User: The target is an FBP domain-containing protein from Arthrobacter: MKALTQAAVRKSFINASRSQTAAVNFPADFDTIDWENIDQYGWRDHKMPQRAYLVLDVEGKTTTVLLRAPELVSASKKALCALCEDMESDDDVFMFVAPKAGPAGKNGNSVGTLIHSNFSCAQNVRSEPKPDPIHPDPELVKAERARRLQERTVQFVRKIRS

The starting binder is a nanobody, numbered sequentially along its chain: QVQLQESGGGLVQAGGSLRLSCAASGSTFSINEMGWYRQAPGKEREFVAGIDNDGEANYADSVKGRFTISRDNDTVYLQMNSLKPEDTAVYYCAADEGLHYEGDEGIDYWGQGTQVTVSS

This is the structural model for those sequences.
Amino acid sequence: MKALTQAAVRKSFINASRSQTAAVNFPADFDTIDWENIDQYGWRDHKMPQRAYLVLDVEGKTTTVLLRAPELVSASKKALCALCEDMESDDDVFMFVAPKAGPAGKNGNSVGTLIHSNFSCAQNVRSEPKPDPIHPDPELVKAERARRLQERTVQFVRKIRS
Amino acid sequence: QVQLQESGGGLVQAGGSLRLSCAASGSTFSINEMGWYRQAPGKEREFVAGIDNDGEANYADSVKGRFTISRDNDTVYLQMNSLKPEDTAVYYCAADEGLHYEGDEGIDYWGQGTQVTVSS
């Protein structure tokens, strides 16, 4: 995806208030992210660990969603991530809740989904697949996993907008 | 329409405290979030603190741990402790109707401002 500034990310939220976007704490290495080699980027706020953010292009437009996690322990470790569906990662899966965009979100409506706690999905889909005689080309397997990850994430964003 | 009236500004020595108040009047049922911005001479207006109808508060890094925002109905308060000379500014109350997520970065309503001066 194209390189993003912090200001561009703050302006791209679809489900956050003015003060919420102003208070975002970015990762320390945000300015060194290799944007060209990722299709989405997620992180937990290091000062407000119950807040998280996910940024991606949706139909050619930079889009960022605010996510909330309850105070959780590792109890959800067996859950399947709804975005990447990876089960091999050591990254735990938590229920994240996104306020809906617009009036529905103002009235407290939200969309929940299961996502890896440290947003490892982009790495998970690029990991070396197990050998499979039906799908012997590992690069095609990685490409299909990345495509499905992006598709599911876009569908999640559409539910937030609906 | 919504009108915002600030009060509580003034002169205080460094290390002191002030409490700002902002009362909203008019069609206040549509307000989702209230907050404070400040502007020092020759600088851009900057976010200080905000609070929504659910009581969720957000702060600029420069004021965390020193300032506390609170809300009682249509009145918002800013408790400013451990004040520094760099906190000297005009403080503006702001209110947002809260449907301005995509592409809308403007605040819907502003107060007239109250001066805060912190002497060293």

Where does it sit?

Expert: It lies against the target's loop from F13 to S17, the helix from R18 to A23, and a nearby stretch around K106. Structures and binding changes alike are computed for each variant, and none is measured.

User: The first design combines N32I, Y59W and Y101F. N32 in CDR1 rests against target K106, Y59 in CDR2 grazes target A23, and Y101 in CDR3 lies against target G102. Do these mutations compromise predicted recognition?

Expert: Yes, predicted recognition is severely compromised. No reliable pose emerges, so the contacts cannot explain the loss.

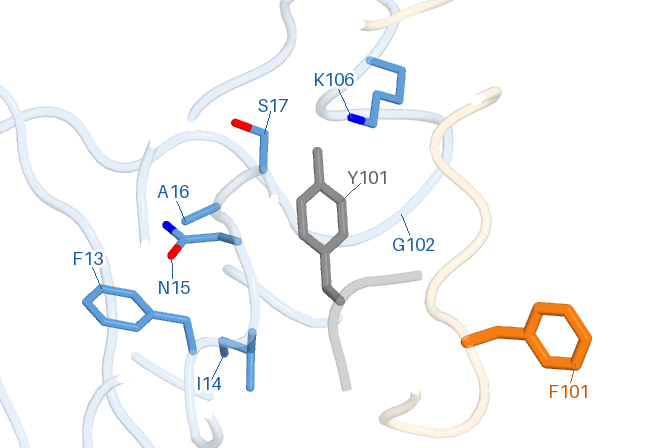
Y101F overlaid on the earlier pose near target G102 and K106, with the old side chain gray, the new one orange and target residues blue. In every panel, a dashed line is a polar contact in that particular model; the discussion ignores those that don't recur across predictions.

User: What happens to predicted affinity with D52L and I107V? D52 in CDR2 has no stable contact, and I107 in CDR3 leans on target R18.

Expert: Predicted affinity rises sharply, making this the best design so far. L52 brushes target S17, S19 and Q20, V107 stays against R18, and the binder's S30 backbone gains a hydrogen bond to target K106. Leucine may fit beside the helix without the cost of burying a charge, though neither mutation is tested alone.

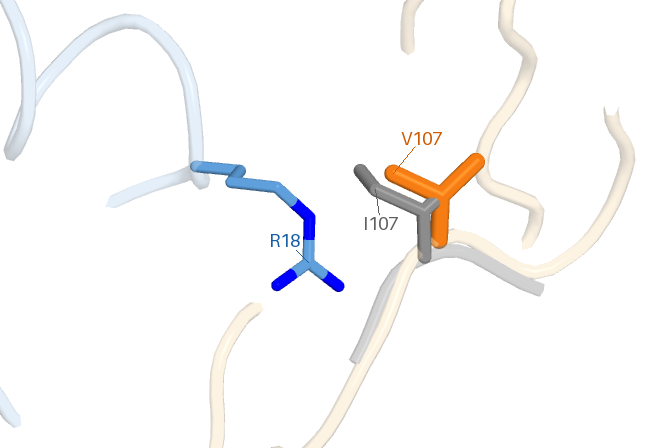
I107V beside target R18.

User: With those two kept, does E97L impair predicted binding? E97 in CDR3 hydrogen-bonds to target K106 through its backbone.

Expert: No, predicted binding is left intact, and the best design so far stands. L97 keeps that bond, which probably explains why the side chain matters little.

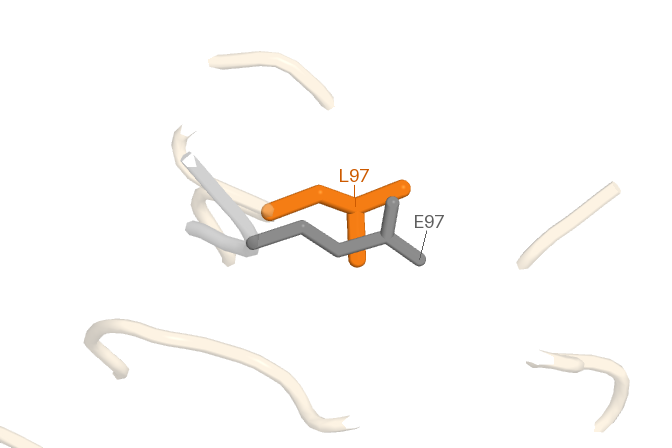
E97L, with no target residue close enough to draw.

User: Estimate the effect of G50R with E56L, both in CDR2. G50 just reaches target S19, while E56 hydrogen-bonds to target Q20 and forms salt bridges with R51 and R68.

Expert: They likely impair binding greatly, and no trustworthy pose is found. Leucine cannot pair with those arginines, and an arginine at binder position 50 may crowd the helix. Either could be responsible.

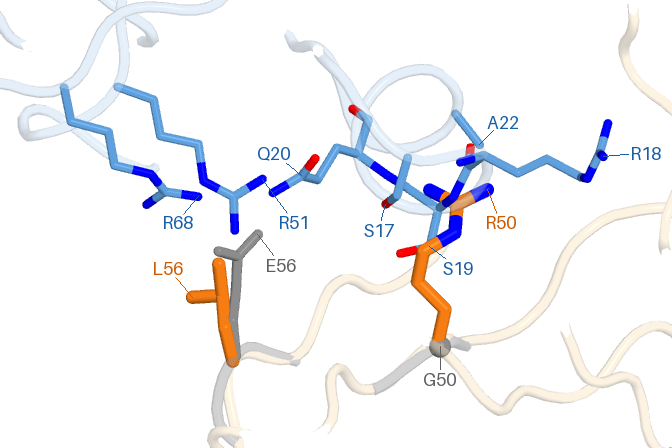
E56L and G50R overlaid on the earlier pose near target S19, Q20, R51 and R68.

User: S30 in CDR1 has that backbone bond to target K106. Does S30N gain or lose predicted affinity against the best design so far?

Expert: Neither, by the prediction, so S30 stays. N30 makes the same bond, presumably because it needs only the main chain.

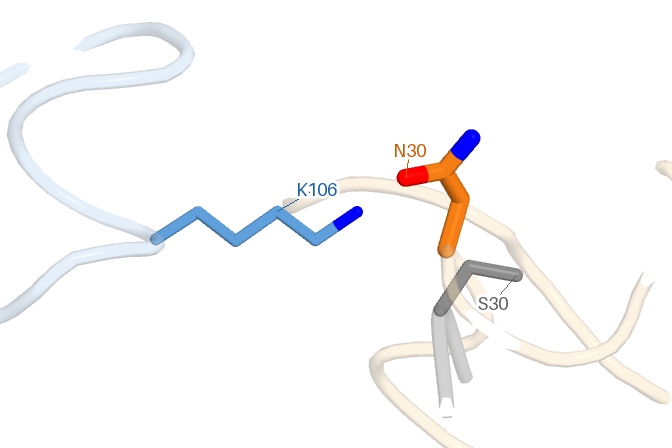
S30N beside target K106.

User: Do G50H and E102Q compromise predicted recognition? G50 is close to target S19, and E102 in CDR3 rests on target I14 and pairs with K61 and R161.

Expert: Yes, predicted recognition suffers badly, with no dependable pose. Glutamine lacks the charge for those salt bridges, and histidine adds bulk where glycine has no side chain. Their effects cannot be separated here.

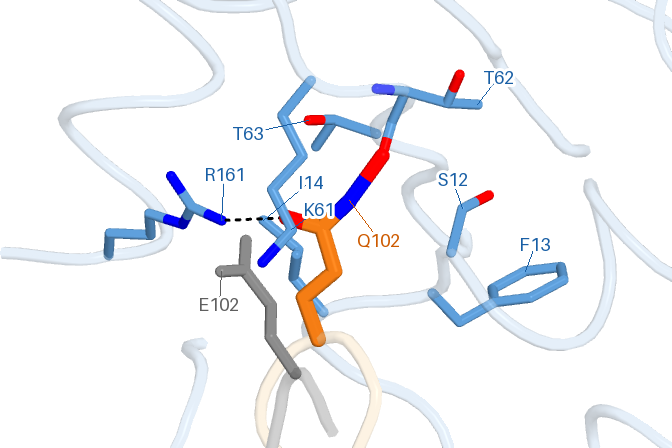
E102Q near target I14, K61 and R161.

User: What happens to predicted affinity with E33D, N58V and D104M? E33 in CDR1 hydrogen-bonds to target S17 and S19, N58 in CDR2 to target S19 and R51, and D104 in CDR3 pairs with target R18.

Expert: Predicted affinity falls steeply. D33 still bonds to both serines, but V58 only lies against target S19 and A23, and M104 hardly reaches R18. The lost polar contacts are a plausible cause, although the shorter D33 may contribute.

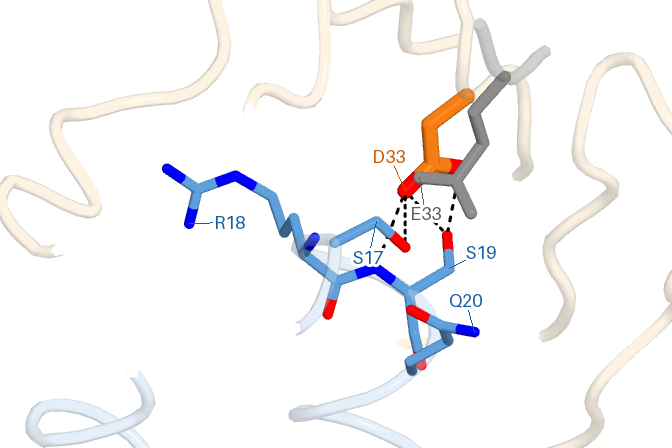
E33D beside target S17, R18, S19 and Q20.

User: Do G50R and N58S impair predicted binding? G50 skims target S19, and N58, besides its two hydrogen bonds, sits against target Q20 and A23.

Expert: Yes, predicted binding is heavily impaired, and the pose is unresolved. Every design that enlarges G50 fares this way, suggesting little room there, though each carries another mutation.

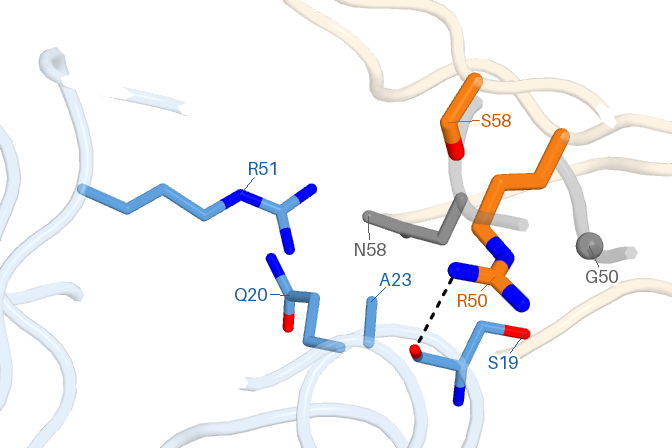
N58S and G50R near target S19, Q20, A23 and R51.

User: Estimate the effect of Y101D with D104E. Y101 lies against target G102, and D104 has its salt bridge to target R18.

Expert: They likely maintain binding and are not carried forward. D101 grazes target F13, E104 has no stable contact, and binder L99 picks up target N15. Neither the ring nor that salt bridge seems essential, unless the changes offset each other.

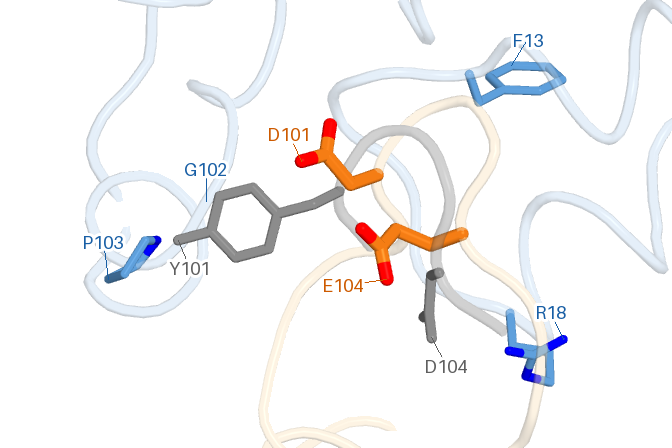
Y101D and D104E near target F13, R18 and G102.

User: N32 rests against target K106. Does N32E gain or lose predicted affinity?

Expert: It shows neither gain nor loss in the prediction, so N32 stays. E32 forms a salt bridge with K106, but the backbone bonds from binder S30 and E97 to that lysine disappear, perhaps cancelling the benefit.

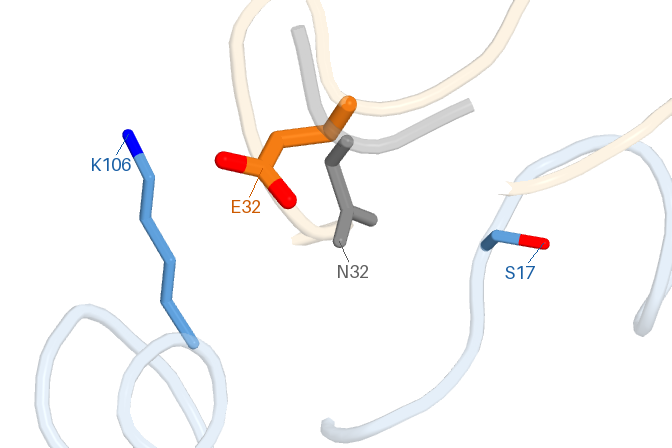
N32E near target S17 and K106.

User: Do N58S, D96H and E102F compromise predicted recognition? N58 bonds to target S19 and R51, D96 in CDR3 pairs with target R18, and E102 with target K61 and R161.

Expert: Yes, predicted recognition is plainly compromised. S58 keeps only the R51 hydrogen bond. H96 and F102 rest on target R18 and I14 without salt bridges, and binder D104 loses its own to R18. Packing probably cannot replace so much charge pairing.

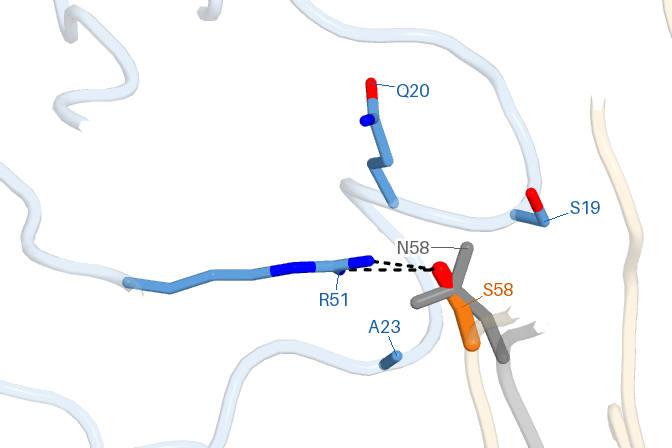
N58S near target S19, Q20, A23 and R51.

User: What happens to predicted affinity with N32W, E33Q and E102W? N32 touches target K106, E33 bonds to target S17 and S19, and E102 pairs with target K61 and R161.

Expert: Predicted affinity drops a long way, leaving no credible pose. Removing two acids facing a basic surface could do this, as could adding two bulky rings.

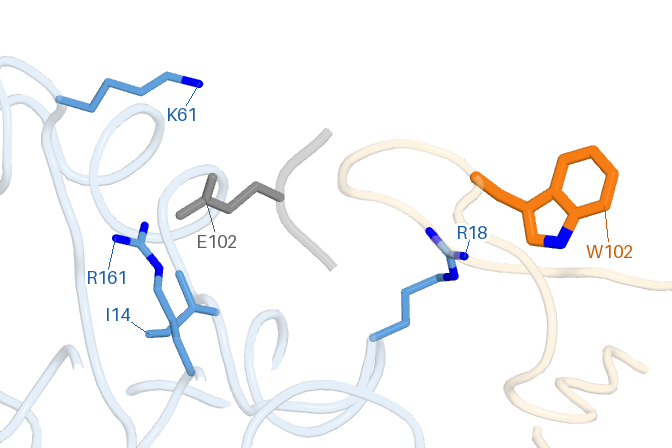
E102W overlaid on the earlier pose near target I14, R18, K61 and R161.

User: Do N32F, L99F and H100I impair predicted binding? N32 touches target K106. In CDR3, L99 lies against target G102, G105 and K106, and H100 against target S17.

Expert: No, they improve predicted binding, giving a new best design so far. F32 stays on K106, while F99 settles against target N15, A16, A101 and G105. I100 rests on target R18 and makes a backbone-to-backbone hydrogen bond with A16. Nonpolar side chains may seat CDR3 more snugly along the target loop, but the credit belongs to the three together.

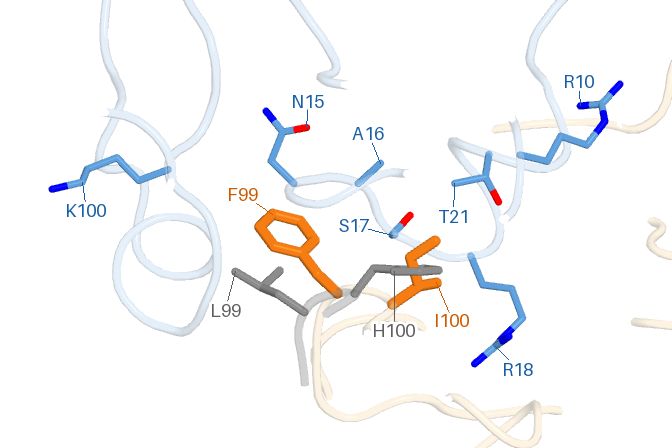
L99F and H100I near target N15, A16, S17 and R18.

User: With those three kept, Y101 has no stable target contact. Estimate the effect of Y101E.

Expert: It likely improves binding and becomes the best design so far. E101 has no stable contact either, so contacts do not explain the gain. Long-range attraction to this basic site is possible, although the earlier design containing Y101D shows no predicted gain.

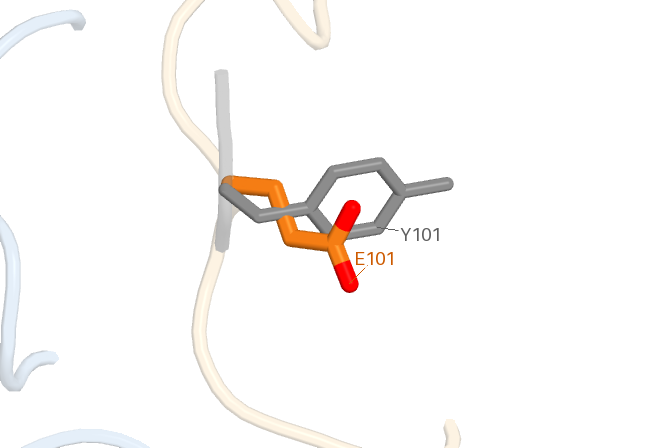
Y101E, with no target residue close enough to draw.

User: E105 in CDR3 also lacks a steady contact. Does E105D gain or lose predicted affinity?

Expert: Predicted affinity is about the same, so E105 stays. D105 makes no lasting contact, though binder E102 regains its salt bridge to target R161. Keeping the charge at an unengaged position probably changes little.

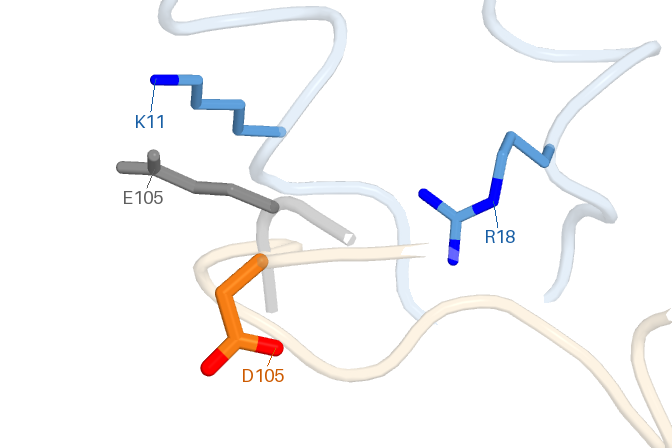
E105D near target K11 and R18.

User: Which design is best overall?

Expert: The one carrying N32F, D52L, L99F, H100I, Y101E and I107V, which has a confidently modelled interface and is predicted to bind far better than the start: QVQLQESGGGLVQAGGSLRLSCAASGSTFSIFEMGWYRQAPGKEREFVAGILNDGEANYADSVKGRFTISRDNDTVYLQMNSLKPEDTAVYYCAADEGFIEEGDEGVDYWGQGTQVTVSS

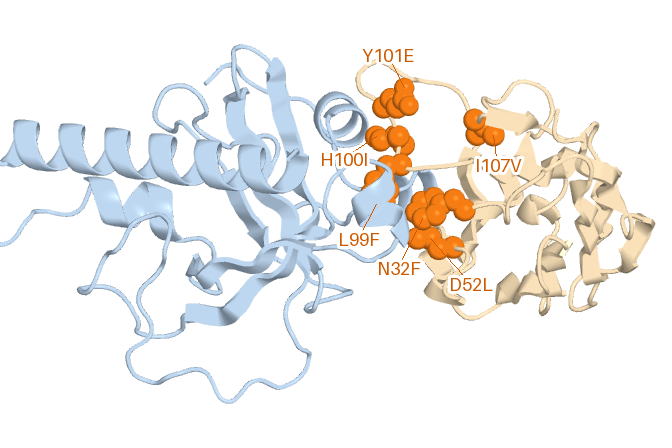
The final complex, with the target pale blue, the binder pale orange and the mutated side chains as orange spheres.

User: What does this target want from a binder?

Expert: The predictions favor acids facing its basic residues: binder E56 at target R51 and R68, D61 at K47, D96 at R18, and E102 at K61. They also favor hydrogen bonding around target S19, supplied by binder E33 and N58.

Around these, they favor nonpolar packing: binder F47 and L52 along the helix, F99 and I100 along the loop, V107 on target R18, and F32 on target K106. Binder position 101 does well with glutamate, while positions 30, 97 and 105 tolerate the substitutions tried.

They disfavor enlarging binder G50, replacing N58, or removing the charge at E33, E56, D96 or E102. Those warnings all come from combined mutations, so each is an inference.